The nanobody covered a mixed surface on its target, a DUF4440 domain-containing protein from Actinomycetes: the end of a helix and the proline-bearing loop after it, neighbouring hydrophobic strands, and a charged patch. The structures and binding outcomes here are all predictions, with no affinity measurements behind them.

Target: MTEQIYALWQRMEQGWALGDGAAFASVFAEDVDFVTVRGEELFGRRAVAAGHSQLFAGPYRDTKLTAEISLIRPLNSEISVVHVTSSIAPAGISTHAQAVVVRREGGWEIAAFHNMIPKGKS

Starting nanobody: EVQLVESGGGLVQAGGSLRLSCAASGRTDDTALMGWFRQAPGKERTFVARIMLSSDSTYYADSVKGRFTISRDNAKNTVYLQMNSLKPEDTAIYYCAAFEAGLFGAPNAYWGQGTQVTVSS

Predicted complex (target, then binder):
């Protein structure tokens, strides 16, 4: 369970490094509920993939995402809450996210992902 | 929000140079990077260059590497694009963009009005 949940963020990091929006988004549920740091709502893996593909086409090309999980809290054997701090080098951006990960027939995936920028980071 | 004003476009002969400027005003403390995009007639807008505001790290589209240089003056909140060895293929409307520090999803981007660059043979 825990190892499989860490693997989701490892795949996310790999997709980011490759600049591949579809690979980056593959860790999310098809119907993921995704909230950006500005509070904008994106619905579905396809929307997440498209948004990141535009970033990877130039602005965020040649950057590295690093994710550090600080909490994995099981709600039951198939659902966990995850807290993660993510940073992008060399952009100097850090975010915190709360995620809900669920176990499906194909393995674990992120069903909800809510981002924020910590106020104390500056 | 961020307001962007481009200047420096114009008509130039192939092989010539132009320097574009983009002055940023408003709430700039949440901006992670600034860059340049261009839109040729009948084409979609494409990436040219960007600079990271925290590190000055740059990245260029392959079509402009070695000819274009992005830089900035932090004291004036201004980003520059030095365009050398211009080709007719560089003819486009050049847009300055500022991207907010947004890590997941579609970070908001602010766009200038654009400045026309025309390179004649």
């Amino acid at each position: 369970m825990t190892e499989q949940i860490y693997a989701l963020w490892q795949r996310m990091e790999q997709g980011w490094a490759l600049g591949d929006g579809a690979a980056f988004a593959s860790v999310f549920a098809e119907d993921v509920d995704f909230v950006t740091v500005r509070g904008e709502e994106l619905f579905g893996r396809r929307a997440v993939a498209a948004g990141h593909s535009q970033l990877f086409a130039g602005p965020y090309r040649d950057t590295k995402l690093t994710a550090e999980i600080s909490l994995i809290r099981p709600l039951n054997s198939e659902i966990s809450v995850v807290h993660v701090t993510s940073s992008i080098a060399p952009a100097g951006i850090s975010t915190h996210a709360q995620a809900v990960v669920v176990r499906r027939e194909g393995g674990w995936e992120i069903a909800a992902f809510h981002n924020m920028i910590p106020k104390g980071k500056s | 929000e961020v307001q962007l004003v481009e200047s420096g476009g114009g008509l130039v002969q192939a092989g010539g140079s132009l320097r574009l400027s983009c002055a940023a005003s408003g709430r700039t403390d949440d901006t992670a990077l600034m860059g340049w995009f261009r839109q040729a007639p009948g084409k979609e807008r494409t990436f040219v260059a960007r600079i990271m505001l925290s590190s000055d790290s740059t990245y260029y589209a392959d079509s402009v590497k070695g000819r274009f240089t992005i830089s900035r003056d932090n004291a004036k909140n201004t980003v520059y694009l030095q365009m050398n060895s211009l080709k007719p293929e560089d003819t486009a409307i050049y847009y300055c963009a500022a991207f907010e520090a947004g890590l997941f999803g579609a970070p908001n981007a602010y766009w200038g009005q654009g400045t026309q660059v025309t390179v004649s043979s």

Numbering runs sequentially along each chain, without an antibody scheme. At the start, binder L33, F37, F47, R50 and F99 surrounded target P59. CDR2 lay against target P90 and A91, while CDR3 reached target R38 and a hydrophobic pocket lined by F24, F34 and F113.

## Mutant 1: F104A and A106L

In CDR3, F104 occupied that pocket, while A106 only grazed target E40, L42 and G51. With F104A and A106L, predicted binding went up, and this became the parent sequence. A104 rested against target F34 and L42, L106 met target Q54, and binder Y110 picked up target R38. Better surface packing may have outweighed the loss of the buried ring, though neither swap was tested alone.

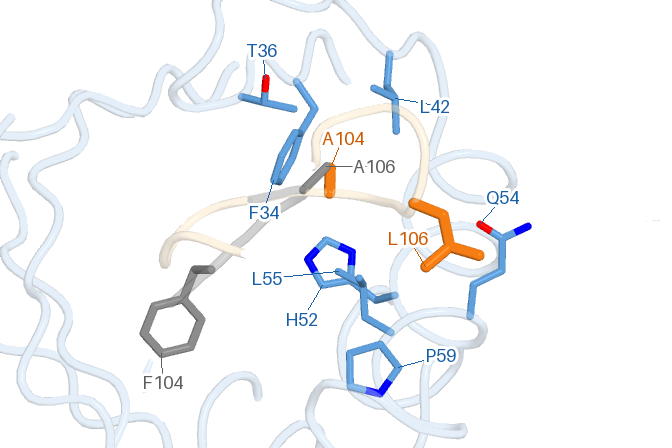
F104A and A106L near target F34, L42 and Q54, with the old binder laid onto the new pose (old side chains gray, new orange, target blue). Each close-up shows one of several predicted models, with close polar atoms joined by dashes; the text counts only contacts that most of the models share.

## Mutant 2: R50N

R50, in CDR2, lay against target P59 and hydrogen-bonded to the backbone of P59 and R61. When R50N was applied, modelled binding weakened sharply. No reliable pose emerged, probably because asparagine is too short to reach those backbone groups.

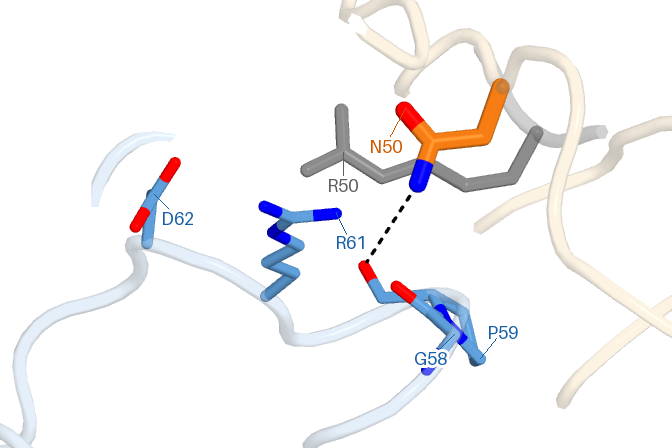
R50N beside target G58, P59, R61 and D62.

## Mutant 3: T31R

T31, in CDR1, just brushed target I93. The model suggested that T31R left affinity lower than before. The arginine found no lasting partner; a long, charged side chain may be a poor neighbour for isoleucine, but the contacts did not settle the cause.

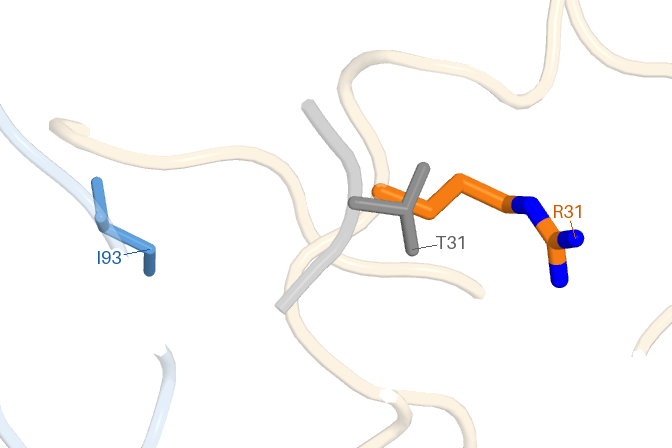
T31R beside target I93.

## Mutant 4: D30T and L103F

D30 in CDR1 touched target I117, and L103 in CDR3 skimmed target V37, R38, H52, L55 and Y60. Following D30T and L103F, the mutant was expected to bind about as well as the parent sequence, which was retained. T30 kept the I117 contact, and F103 entered the pocket among target M12, W16, F24, F34, L65 and F113. Refilling the pocket thus brought no evident net benefit in this pairing.

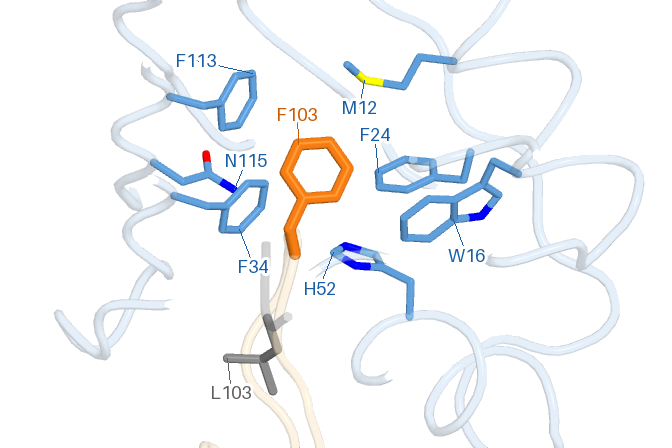
L103F with target M12, W16, F24, F34 and F113.

## Mutant 5: A101P

A101, in CDR3, sat against target I93. With A101P, computed binding rose a great deal, and the proline was carried forward. It spanned target I93, T95 and I117, and binder G102 gained a main-chain hydrogen bond to the backbone of target V37. The ring probably both covered more of the largely nonpolar surface and held the loop in a shape suited to that bond.

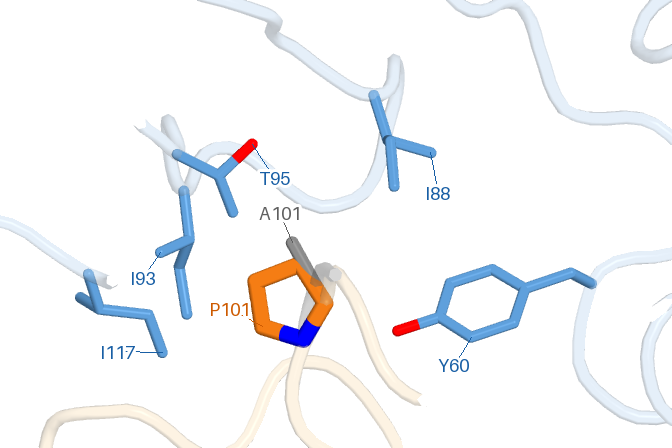
A101P with target I93, T95 and I117.

## Mutant 6: P101A and L106P

P101 covered that same patch, while L106 leaned on target Q54 and hydrogen-bonded to it through the backbone. Once P101A and L106P were applied, the predicted interaction was much weaker. A101 reached only target I93, P106 shifted to target G51, and the bonds to target V37 and Q54 disappeared, as did a salt bridge from binder D30 to target K119. Undoing the previous gain could explain much of this. Proline at 106, having no amide hydrogen to donate, may have added to it.

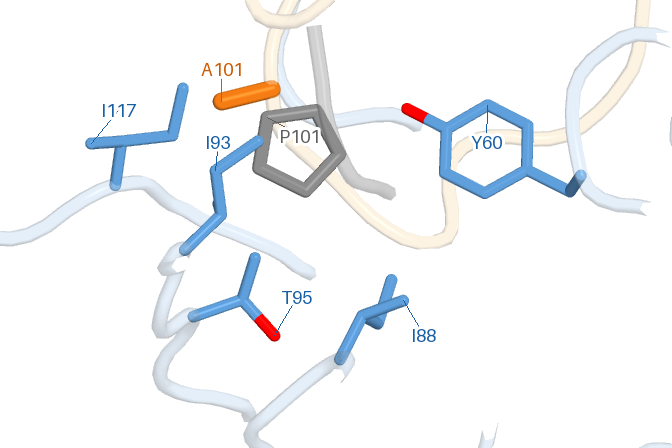
P101A with target I93, T95 and I117.

## Mutant 7: L103Y and G105W

In the parent sequence, L103 contacted target R38, and G105 lay lightly along the target helix at G51, Q54 and L55. The model put affinity far lower after L103Y and G105W. Y103 made only glancing contacts, and W105 pressed on target G51. The hydrogen bonds to target V37 and Q54 were lost, along with packing against L42, suggesting that the added bulk displaced CDR3.

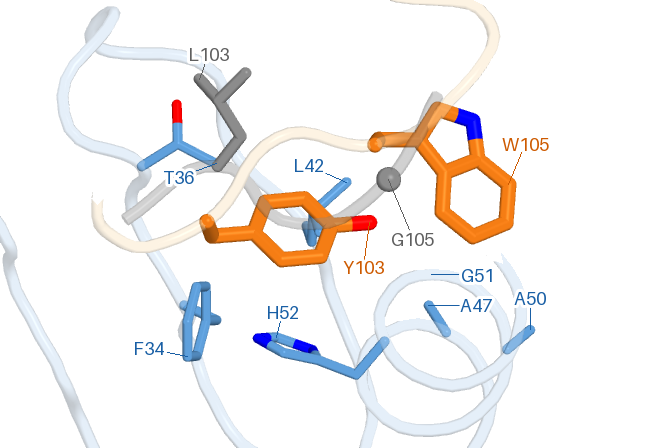
L103Y and G105W with target F34, L42, G51 and H52.

## Mutant 8: D29P, Y59K and G105A

D29 in CDR1 grazed target I93, Y59 in CDR2 lay across target G58 and R61, and G105 skirted the helix. Following D29P, Y59K and G105A, the target was predicted to be bound far less well than by the parent sequence. The complex could not be placed with confidence. A stiffened CDR1, a lost aromatic contact and crowding at the helix were all possible causes.

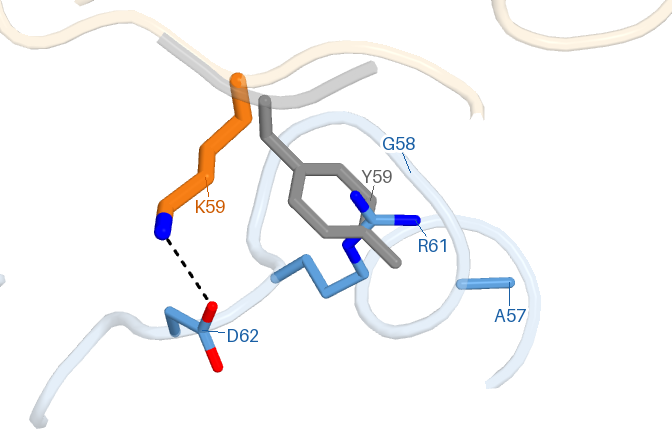
Y59K with target G58, R61 and D62.

## Mutant 9: R50L and Y110M

Binder R50 held the backbone of the target's P59 loop, and Y110 in CDR3 both touched and hydrogen-bonded to target R38. With R50L and Y110M, predicted binding fell steeply. There was no trustworthy pose to inspect. Both swaps removed hydrogen-bonding groups, and the earlier R50N result suggested that losing the arginine might have been enough.

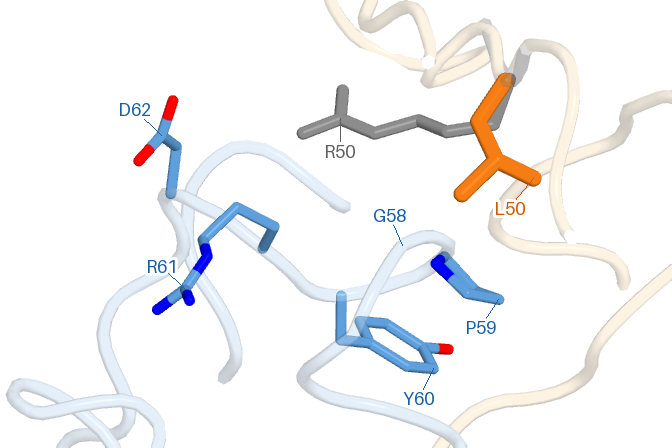
R50L laid onto the earlier design's pose, with target P59, Y60 and R61.

## Mutant 10: D30Y and N108K

Binder D30 touched target I117 and paired with target K119. N108, in CDR3, hydrogen-bonded to target E40 and, through its backbone, to target R38. When D30Y and N108K were applied, modelled binding weakened greatly. No dependable pose remained. Lysine might seem a natural partner for E40, but either larger side chain may simply have failed to fit.

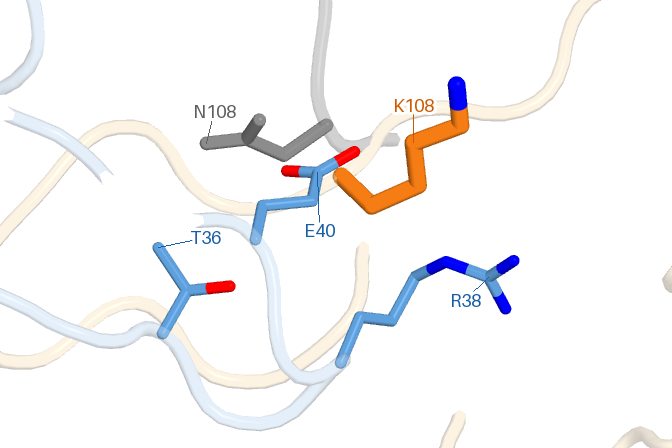
N108K with target T36, R38 and E40.

## Mutant 11: D30N, S54A and N108S

Binder D30 and N108 began with those same contacts, and S54 in CDR2 hydrogen-bonded to the backbone of target P90 and A91. The model suggested that D30N, S54A and N108S left affinity higher than before, and all three entered the parent sequence. N30 stayed on target I117 without the salt bridge, A54 gave up the serine's bonds, and S108 preserved those to target R38 and E40. Binder L106 gained target P59, while A104 lost target F34. The compact serine may have let CDR3 settle better, but the contacts did not clearly explain the gain.

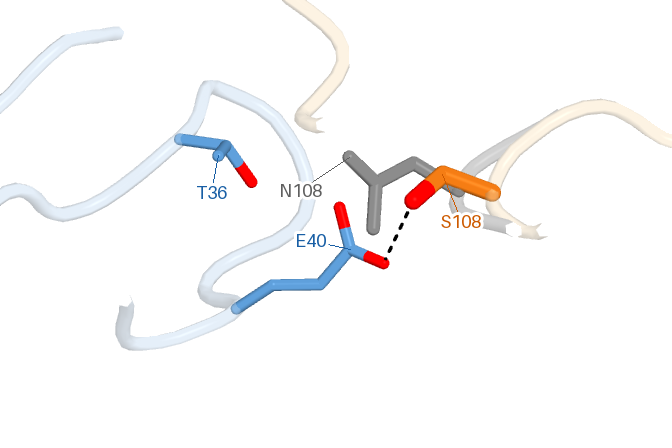
N108S with target T36 and E40.

## Mutant 12: R50G, L103R and S108N

Binder R50 still gripped the P59 loop, L103 sat loosely near target V37 and L55, and S108 bonded to target R38 and E40. Following R50G, L103R and S108N, expected binding was far poorer than for the parent sequence. No convincing pose was found. Losing R50 was the likeliest cause, although a charge near the hydrophobic pocket could also have hurt.

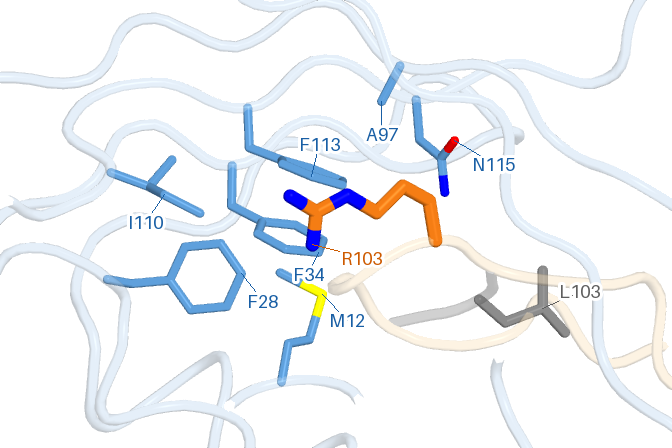
L103R laid onto the earlier design's pose, with target M12, F34 and F113.

## Mutant 13: A54S, Y59K and E100D

Binder A54 brushed target P90 and A91, and Y59 covered target G58 and R61. E100, in CDR3, made a salt bridge to target R38 and a backbone hydrogen bond to target Y60. With A54S, Y59K and E100D, computed binding dropped a long way. S54 bonded to target P90, K59 paired with target D62, and the shorter D100 kept its backbone bond but lost R38. The new polar contacts apparently did not compensate for losing the tyrosine ring, the glutamate's reach, or both.

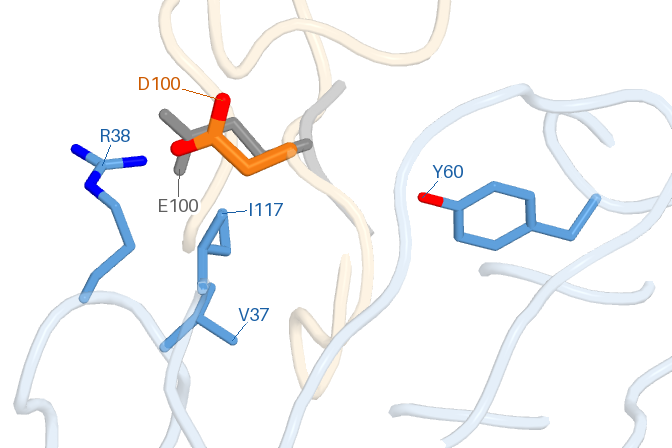
E100D with target V37, R38, Y60 and I117.

## Mutant 14: S55T and L103V

S55 in CDR2 rested on target P90, and binder L103 had only light contacts, including target L55. When S55T and L103V were applied, predicted binding was essentially unchanged, and neither was kept. T55 stayed on P90, and V103 settled against L55. Binder E100 traded its salt bridge to target R38 for contact with target I117, so that bridge seemed replaceable, and its loss alone was a doubtful explanation for the previous mutant.

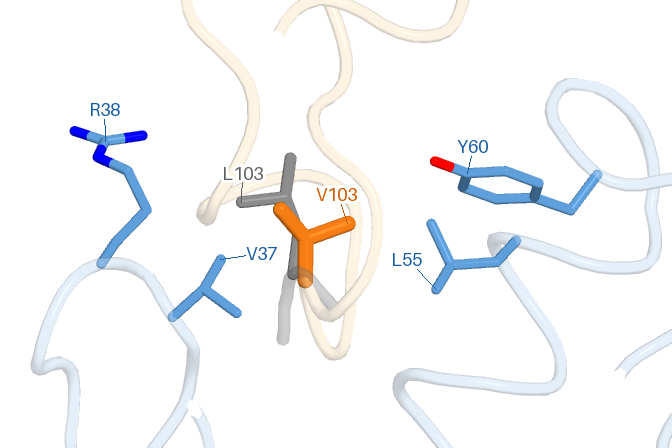
L103V with target V37, R38, L55 and Y60.

## Mutant 15: M52I

M52, in CDR2, lay over target P90 and A91. The model suggested that M52I left affinity about where it was, so the parent sequence stood. I52 covered the same residues, and binder A54 gained contact with A91. Either hydrophobic side chain seemed adequate for this loop.

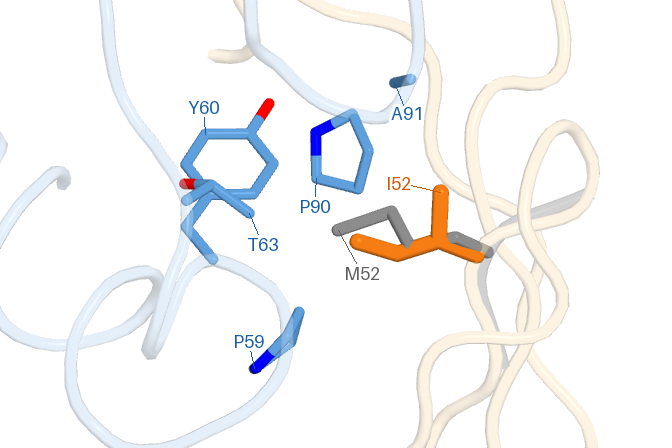
M52I with target P59, P90 and A91.

## The resulting design and the target's preferences

The best design was mutant 11, predicted to bind far better than the starting nanobody. It carried D30N, S54A, A101P, F104A, A106L and N108S.

Final sequence: EVQLVESGGGLVQAGGSLRLSCAASGRTDNTALMGWFRQAPGKERTFVARIMLASDSTYYADSVKGRFTISRDNAKNTVYLQMNSLKPEDTAIYYCAAFEPGLAGLPSAYWGQGTQVTVSS

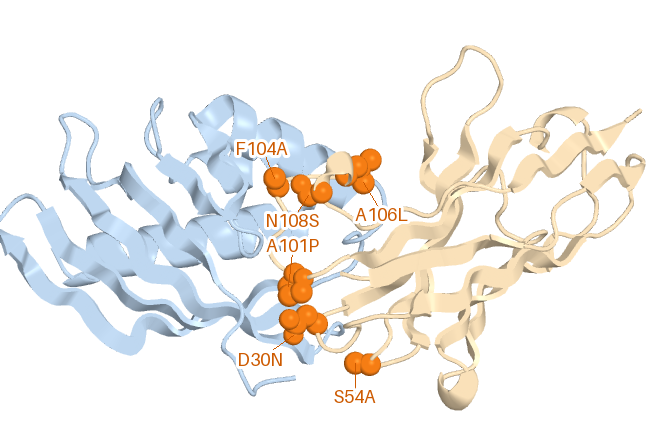
The final complex, with the target pale blue, the binder pale orange and the side chains that differ from the start as orange spheres.

The predictions favored a binder that enclosed target P59 with hydrophobic side chains at 33, 37, 47 and 99 and held that loop's backbone with arginine at 50. They also favored proline at 101, against target I93, T95 and I117, the only gain traced to a single swap. Evidence from combined swaps supported alanine at 104, leucine at 106 and a small hydrogen-bonding residue at 108, and more tentatively keeping Y59, E100, G105 and Y110.

Binder position 52 accepted methionine or isoleucine, and 103 tolerated leucine, valine or phenylalanine, with no evident reward for filling the pocket. The predictions argued most consistently against replacing R50. With less certainty, they also disfavored bulk at 105, proline at 106, tyrosine at 30 or 103, and new positive charges at 31, 59, 103 or 108.